# Substitutions in a nanobody designed against PilT

Target, the bacterial twitching motility protein PilT (possibly one domain of it): MILLDTHTWVWWLTHPEKVSLSAQQTIKQATKEGEVGISAISCWEVAMLVAKGRLGFSVDVEAWVEKALSLGEMKLLELTPQIAIRATRLPGDFHGDPADRFLISTAMTHGIVLVTKDEAIHKYPHCRSIW

Starting nanobody (VHH): QVQLQESGGGLVQPGGSLRLSCAASGSISSLSTVGWYRQDPGKGRELVALIQSVGTELYAGSVKGRFTISRDNAKNTVYLEMSSLKPEDTAVYYCNAVRSLEGLSYREFWGQGTQVTVSS

Computed backbone of the complex, before any changes:
């Protein structure tokens, strides 16, 4: 199983050419196996981007999220109490925003790779990430 | 502006097959995704299948293995080959397309729909 960060998830559905070739190949393979994970935090981030006017949909954001999760049998990974608490206790130094900490915590808790373009996450040695 | 027109719907018995077509008024090779959704009365539209500009096909779990999406760029047409049809596949089927815009923005286009009825 792999975990997509929020930008990768949106790009995969709307701008797939902006996803790197390596990430595309990884997502395509995980899709065949039904092993693409999406965090509940990414649903919140998409809603925030719409609220801030940085995303525009022809449908309501709730309808978009429901549609996006059904694509390729993506698995919704819940924000559990354990993941939420662990996000405040990440080993080493990571000074990203709360959403990045939740994504890292989710990936580490499930023992899975995070697909992200974010350089700060790539420099963080305790979370496996690809781009 | 992209206009989409579905065709190929109809009445079919359980276990039967049907082919839907979606003709686009413009080049489908320039669209990020093209695909099919379906809707029961009083419910939202649910994904059936999608084909991306990068060649990836995405299917809803309920239709995987039974439905095949394809496109013909020369004819600006997207197809949905439906087999092993079940009564629960009864719905209005809508063609959908996405055009990428700058940043994270995109625009969606919808057809008017074609009815598929699976009934014994």
């Amino acid at each position: 199983m792999i975990l997509l960060d929020t930008h990768t998830w949106v790009w995969w559905l709307t701008h797939p050419e902006k996803v790197s070739l390596s990430a595309q190949q990884t997502i395509k393979q995980a899709t065949k196996e039904g092993e693409v994970g999406i965090s509940a935090i990414s649903c919140w981030e998409v809603a925030m981007l719409v609220a801030k006017g940085r995303l525009g949909f022809s449908v309501d954001v709730e309808a978009w999220v429901e549609k996006a999760l059904s694509l390729g049998e993506m698995k919704l990974l819940e924000l559990t109490p354990q993941i939420a608490i662990r996000a405040t206790r990440l080993p080493g130094d990571f000074h990203g925003d709360p959403a990045d900490r939740f994504l890292i915590s989710t990936a580490m808790t499930h023992g899975i790779v995070l697909v992200t373009k974010d350089e700060a996450i790539h420099k963080y040695p305790h979370c496996r990430s690809i781009w | 502006q992209v206009q989409l027109q579905e065709s190929g719907g109809g009445l079919v018995q359980p276990g039967g097959s049907l082919r839907l077509s979606c003709a686009a008024s413009g080049s489908i090779s320039s669209l990020s995704t093209v695909g099919w959704y379906r809707q029961d009365p009083g419910k939202g539209r649910e994904l059936v299948a999608l084909i991306q500009s990068v060649g990836t096909e995405l299917y809803a779990g309920s239709v995987k293995g039974r439905f095949t999406i394809s496109r013909d760029n020369a004819k600006n047409t997207v197809y949905l080959e439906m087999s092993s049809l079940k009564p629960e596949d009864t719905a209005v089927y809508y063609c959908n397309a996405v055009r990428s815009l700058e940043g994270l923005s995109y625009r969606e286009f919808w057809g008017q729909g074609t009815q598929v009825t699976v009934s014994s």

The site on the target comprises the helical stretch from His7 to Lys18, the loop from Arg54 to Ser58, and the region from Trp64 to Glu73. In the starting design, the binder's CDR1 and CDR3 meet target Thr14, with CDR3 also reaching His15 and the loop. CDR2 lies against target Trp12, Pro16 and Leu71, and framework residues touch target Lys67, Leu71 and Glu73.

All structures and outcomes come from a prediction model, and real binding may differ. Residues are numbered sequentially along each chain, not by an antibody scheme. Every substitution is in the binder, and each candidate is built on and compared with the best design so far.

## p.Gln52Leu/p.Glu57Ser

The CDR2 pair p.Gln52Leu/p.Glu57Ser is predicted to boost binding greatly, and both substitutions are carried forward. Gln52 hydrogen-bonds to the backbone of target Trp12 and lies against Trp12 and Pro16, whereas Leu52 keeps only the Trp12 packing. Glu57 has no stable contact, and Ser57 just grazes target Thr31 and Glu73.

Nearby, binder Leu58 and the Tyr59 backbone engage target Glu73, and the Gly61 backbone bonds to target Ser70, although contacts at binder Leu50 and Thr56 are lost. Leucine may suit the tryptophan ring, and removing Glu57 may ease repulsion from target Glu73, but the two effects cannot be separated.

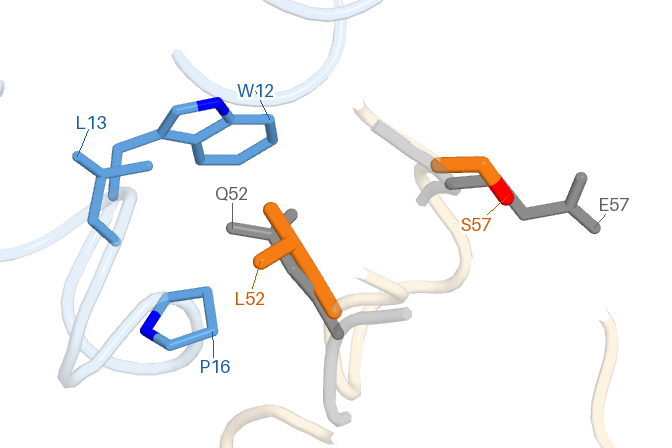
The p.Gln52Leu/p.Glu57Ser substitutions near target Trp12, Leu13 and Pro16, with old side chains in gray, new ones in orange and target residues in blue. In every panel, a dashed line is a polar contact in that particular model; only those that persist from model to model count as bonds in the text.

## p.Ser100Glu

With p.Ser100Glu in CDR3, the nanobody is much less likely to bind, by the model. Glu100 still rests against target His15 but loses the serine's hydrogen bond to target Glu17. Contacts shift elsewhere too, and the backbone bond from binder Leu101 to target His15 disappears. A plausible cause is that a hydroxyl partner for Glu17 has become a repelling negative charge.

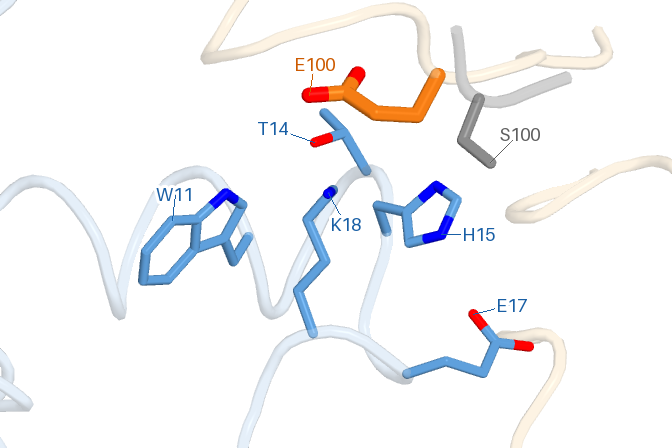
Position 100 in p.Ser100Glu, with target His15, Glu17 and Lys18.

## p.Leu52Thr/p.Leu101Arg

Combining p.Leu52Thr with p.Leu101Arg is predicted to diminish binding sharply. Beforehand, Leu52 in CDR2 contacts target Trp12, and the backbone of Leu101 in CDR3 bonds to target His15. The candidate has no reliable placement on the target, so its contacts are unknown. Threonine may cover the tryptophan poorly, but the arginine could equally be responsible.

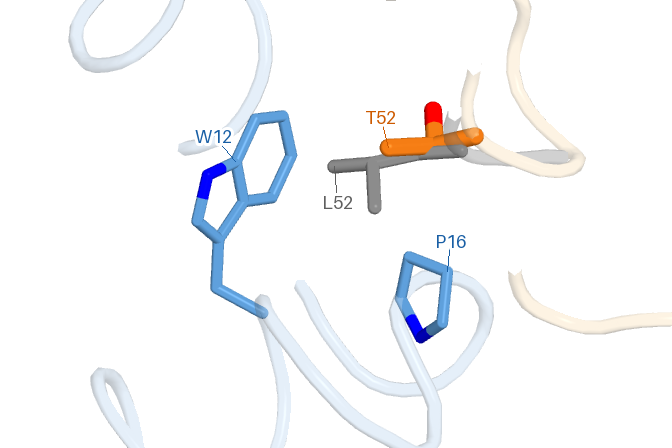
The p.Leu52Thr substitution beside target Trp12 and Pro16.

## p.Ser32Gly

The CDR1 substitution p.Ser32Gly makes binding less likely, by the model. Ser32 hydrogen-bonds to the backbone of target Thr14, while glycine only brushes Thr14 and His15. Binder Thr33 picks up backbone partners at target Leu13 and Thr14, but the more distant bonds from binder Tyr59 and Gly61 are lost. Thr33 apparently cannot make up for the missing serine.

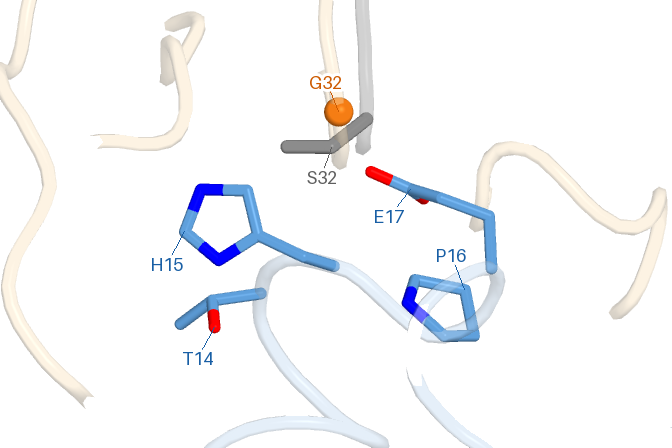
The p.Ser32Gly site, with target Thr14, His15, Pro16 and Glu17.

## p.Ser32Arg

A large drop in binding is predicted for p.Ser32Arg. The model no longer settles on a complex once arginine replaces the serine bonded to target Thr14. Arginine can donate hydrogen bonds, but it is probably too long for a position so close to the target backbone.

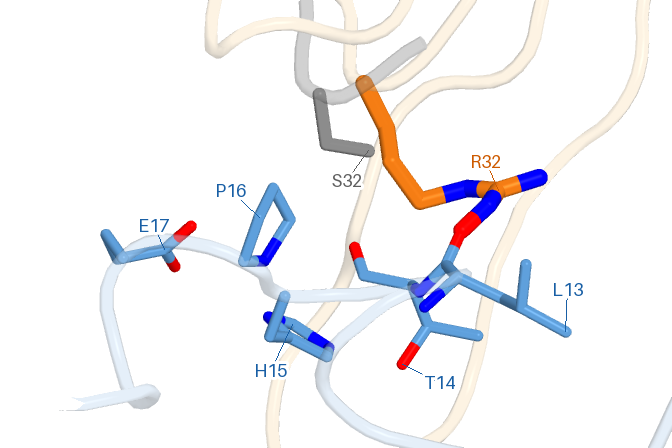
The p.Ser32Arg substitution and target residues Leu13 to Glu17.

## p.Leu52Pro

The p.Leu52Pro candidate is far less likely to bind, by the model. Leu52 lies against target Trp12, and no dependable arrangement emerges with proline. Proline has less reach and lacks a backbone NH, so it may both give up that contact and distort CDR2.

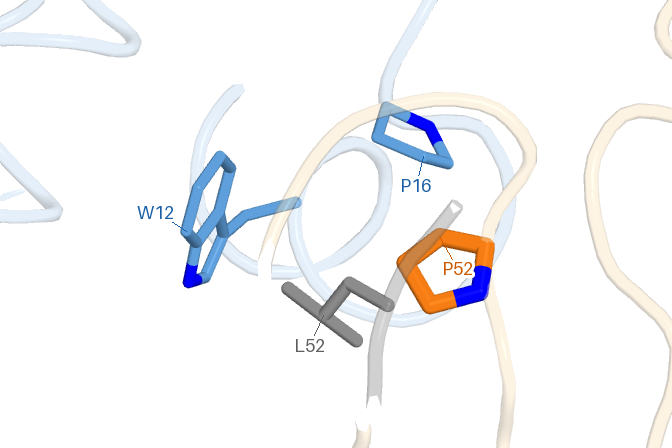
Target Trp12 and Pro16 next to p.Leu52Pro.

## p.Ser32Asp/p.Val98Ile

Together, p.Ser32Asp/p.Val98Ile are predicted to diminish binding severely. Ser32 bonds to the backbone of target Thr14 and Val98 in CDR3 skims the same residue, but the candidate's contacts cannot be established. Aspartate would be a poor partner for a backbone carbonyl, which fits the other losses at position 32. The isoleucine's share is unknown.

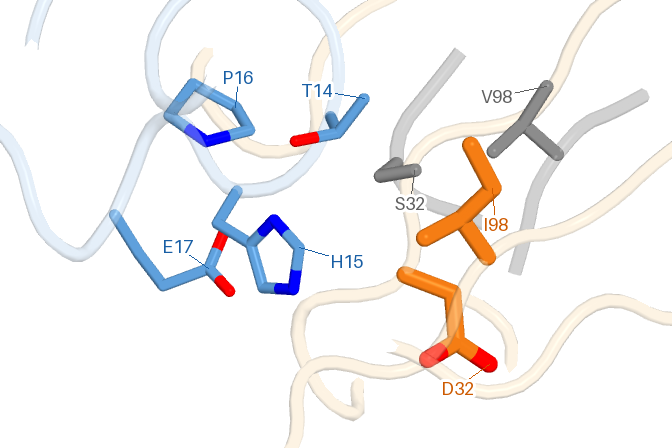
The p.Ser32Asp/p.Val98Ile pair with target Thr14, His15, Pro16 and Glu17.

## p.Tyr59Phe/p.Leu104Phe

The p.Tyr59Phe/p.Leu104Phe candidate is more likely to bind, by the model, and becomes the best design so far. Position 59 in CDR2 keeps its backbone bonds to target Gly72 and Glu73. In CDR3, Leu104 at this stage touches target Trp11 and Leu55, while Phe104 also reaches His7 and Val10. The backbone of binder Gly103 gains a bond to target Lys18. The larger ring may fill this mostly nonpolar patch better, although neither substitution is tested alone.

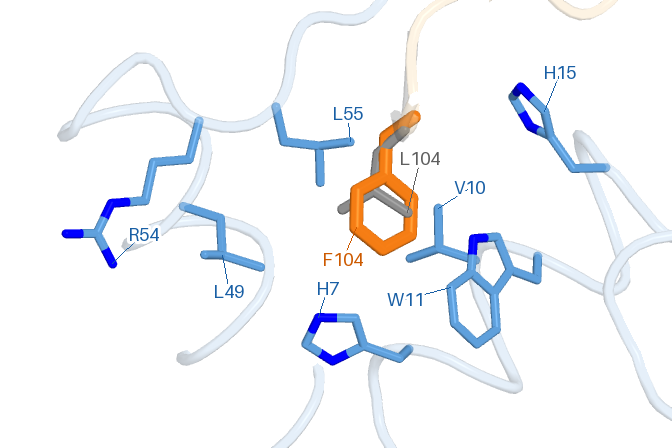
The p.Leu104Phe substitution among target His7, Val10, Trp11 and Leu55.

## p.Ser100His/p.Gly103Glu

For p.Ser100His/p.Gly103Glu, the model predicts greatly diminished binding. Ser100 sits against target His15, and the Gly103 backbone bonds to target His15 and Lys18. The candidate cannot be placed with confidence. Either larger side chain could crowd this closely fitted part of CDR3.

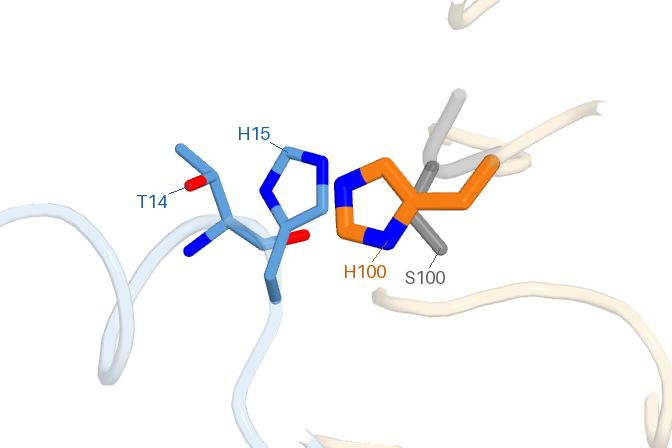
The p.Ser100His substitution near target Thr14 and His15, with the variant laid onto the earlier design's pose.

## p.Val54Trp/p.Thr56Lys

Binding becomes much less likely, by the model, with p.Val54Trp/p.Thr56Lys in CDR2. Val54 nestles among target Trp12, Pro16, Glu17 and Gln24, and Thr56 also touches Trp12. No convincing complex results after the change. Tryptophan may be too bulky, or lysine may be repelled by nearby target Lys28.

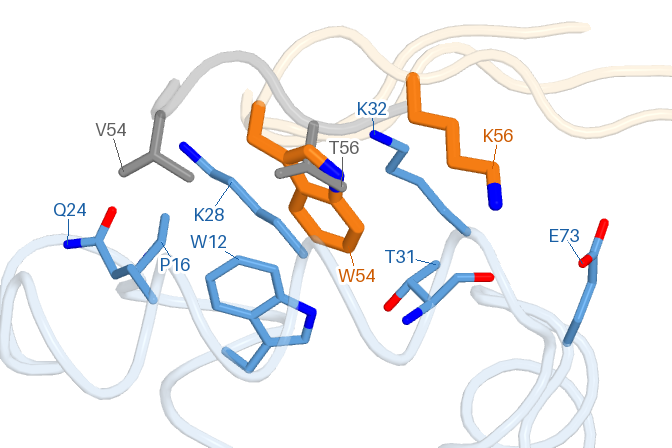
The p.Val54Trp/p.Thr56Lys pair with target Trp12, Pro16, Gln24 and Lys28.

## p.Ser105Gly

The CDR3 substitution p.Ser105Gly is predicted to diminish binding markedly. Glycine retains the backbone bond to target His15, and the only loss is the packing of binder Glu108 against target Ser58. These contacts do not explain so large an effect, though added loop flexibility might.

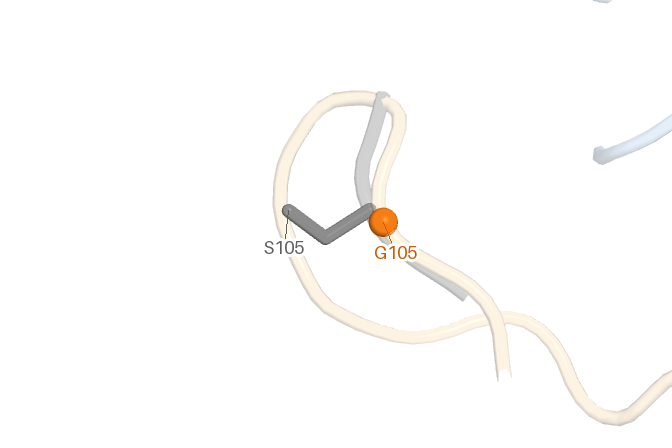
The p.Ser105Gly site, with no target residue close enough to be drawn.

## p.Leu58Ile/p.Tyr106Glu

The candidate carrying p.Leu58Ile/p.Tyr106Glu is far less likely to bind, by the model. Leu58 in CDR2 rests on target Leu71 and Glu73, and Tyr106 in CDR3 on target Thr14 and Phe57. The new complex is too uncertain to describe. Exchanging an aromatic ring for a charge beside Phe57 is the more drastic change, but isoleucine may also contribute.

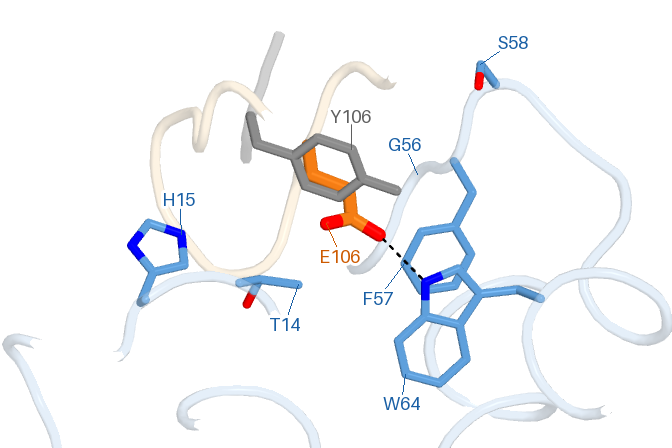
The p.Tyr106Glu substitution near target Thr14, Phe57 and Trp64.

## p.Tyr106Phe

On its own, p.Tyr106Phe is predicted to diminish binding. Phenylalanine keeps the contacts with target Thr14 and Phe57 and adds His15 and Leu55. Binder Arg45 and Glu108 gain hydrogen bonds, while the backbone bonds from binder Phe59 to target Glu73 and from Gly103 to target His15 are lost. The hydroxyl may help position the loop, although it shows no bond of its own in the best design so far.

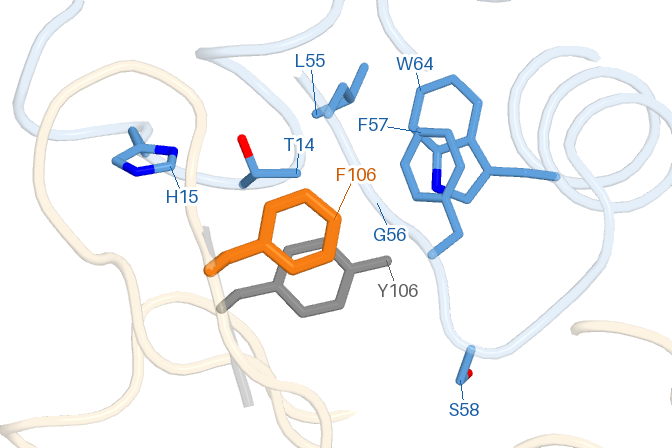
Position 106 in p.Tyr106Phe, with target Thr14, His15, Leu55 and Phe57.

## p.Val98Leu

The model predicts that p.Val98Leu boosts binding, and the substitution is retained. Valine hardly reaches target Thr14, whereas leucine packs against it, with no contacts gained or lost elsewhere. The longer nonpolar side chain probably closes a small gap.

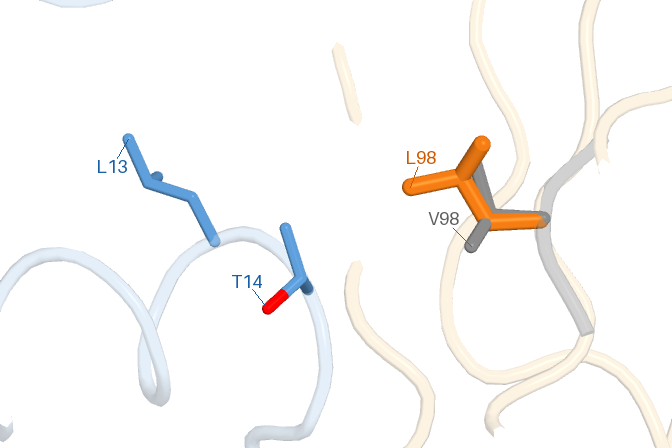
The p.Val98Leu substitution beside target Leu13 and Thr14.

## p.Ser57His/p.Tyr106Phe

With p.Ser57His/p.Tyr106Phe, the nanobody is less likely to bind, by the model. His57 makes no lasting contact where serine grazes target Thr31 and Glu73. Phe106 preserves packing on target Thr14, His15 and Phe57, but lacks the hydrogen bond that Tyr106 now makes to the backbone of target Ser58. The result agrees with p.Tyr106Phe alone and suggests a role for the hydroxyl.

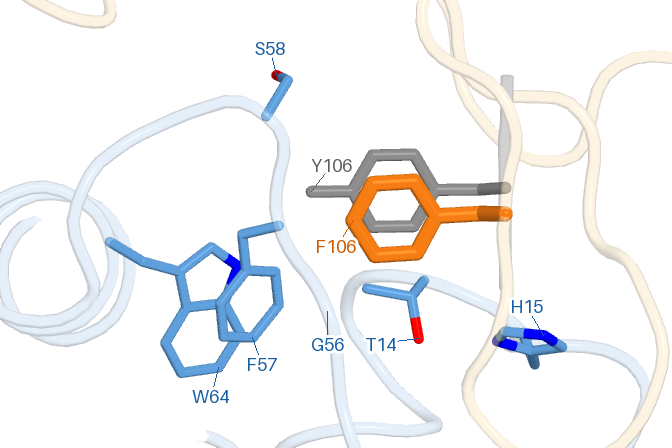
The p.Tyr106Phe substitution with target Thr14, His15, Phe57 and Ser58.

## p.Leu58Asp

A steep fall in predicted binding follows p.Leu58Asp. Leucine lies against target Leu71 and Glu73, and with aspartate the model finds no trustworthy fit. The carboxylate probably forfeits nonpolar contact with Leu71 while repelling Glu73.

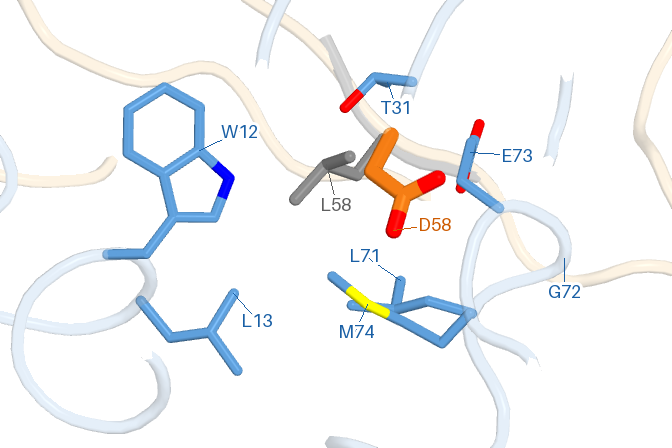
The p.Leu58Asp substitution near target Leu71 and Glu73, with the variant superimposed on the earlier design's pose.

## p.Ser53Asn/p.Phe59Ile

The CDR2 pair p.Ser53Asn/p.Phe59Ile leaves predicted binding essentially unchanged and is not carried forward. Ser53 only skirts target Pro16 and Glu17, while Asn53 hydrogen-bonds to Glu17. Ile59 keeps the backbone bond to target Gly72 but loses the one to Glu73, and the backbone of binder Leu101 gains a bond to target Lys18. The gains and the loss may cancel.

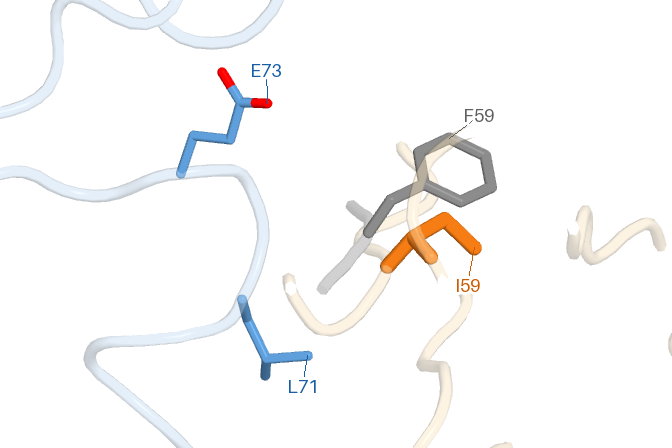
The p.Phe59Ile substitution next to target Leu71 and Glu73.

## The resulting design and what the target favors

The best design overall carries p.Gln52Leu/p.Glu57Ser/p.Tyr59Phe/p.Val98Leu/p.Leu104Phe. By the model, it is far more likely to bind than the starting nanobody, and its interface is predicted with confidence.

Final sequence: QVQLQESGGGLVQPGGSLRLSCAASGSISSLSTVGWYRQDPGKGRELVALILSVGTSLFAGSVKGRFTISRDNAKNTVYLEMSSLKPEDTAVYYCNALRSLEGFSYREFWGQGTQVTVSS

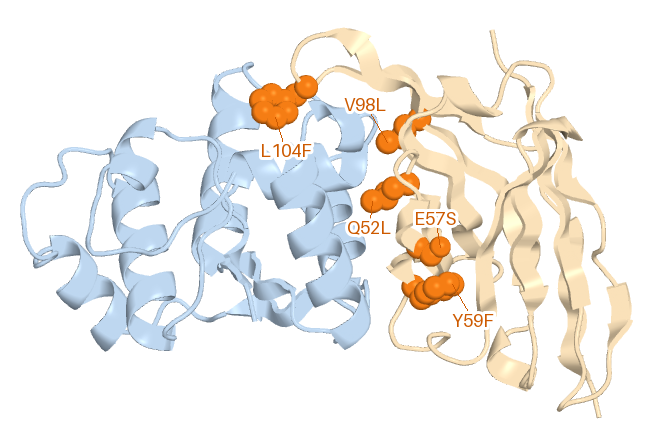
The whole final complex, with the target in pale blue, the binder in pale orange and side chains that differ from the start as orange spheres.

The predictions favor nonpolar side chains of the right reach on this target's nonpolar patches. Leu52 and Val54 cover target Trp12 and Pro16, Leu58 covers target Leu71, Leu98 meets target Thr14, and Phe104 lies among target His7, Val10, Trp11 and Leu55. Of the retained substitutions, only p.Val98Leu shows its benefit in isolation.

Hydroxyl-bearing residues are favored at binder Ser32, against the backbone of target Thr14, and at Ser100, beside target His15 and Glu17. The same holds for Tyr106, which combines packing on target Phe57 with a bond to the Ser58 backbone. Binder backbone bonds complete the interface, from positions 101, 103 and 105 to target His15, and from 59 and 61 to the target's Ser70 to Glu73 segment.

The predictions argue against acidic residues at binder positions 58 and 100, which face target glutamates, and against proline at 52, glycine at 32 or 105, arginine at 32 and phenylalanine at 106. Less certainly, because the evidence comes from paired substitutions, they also disfavor bulky or charged replacements at 54, 56 and 103.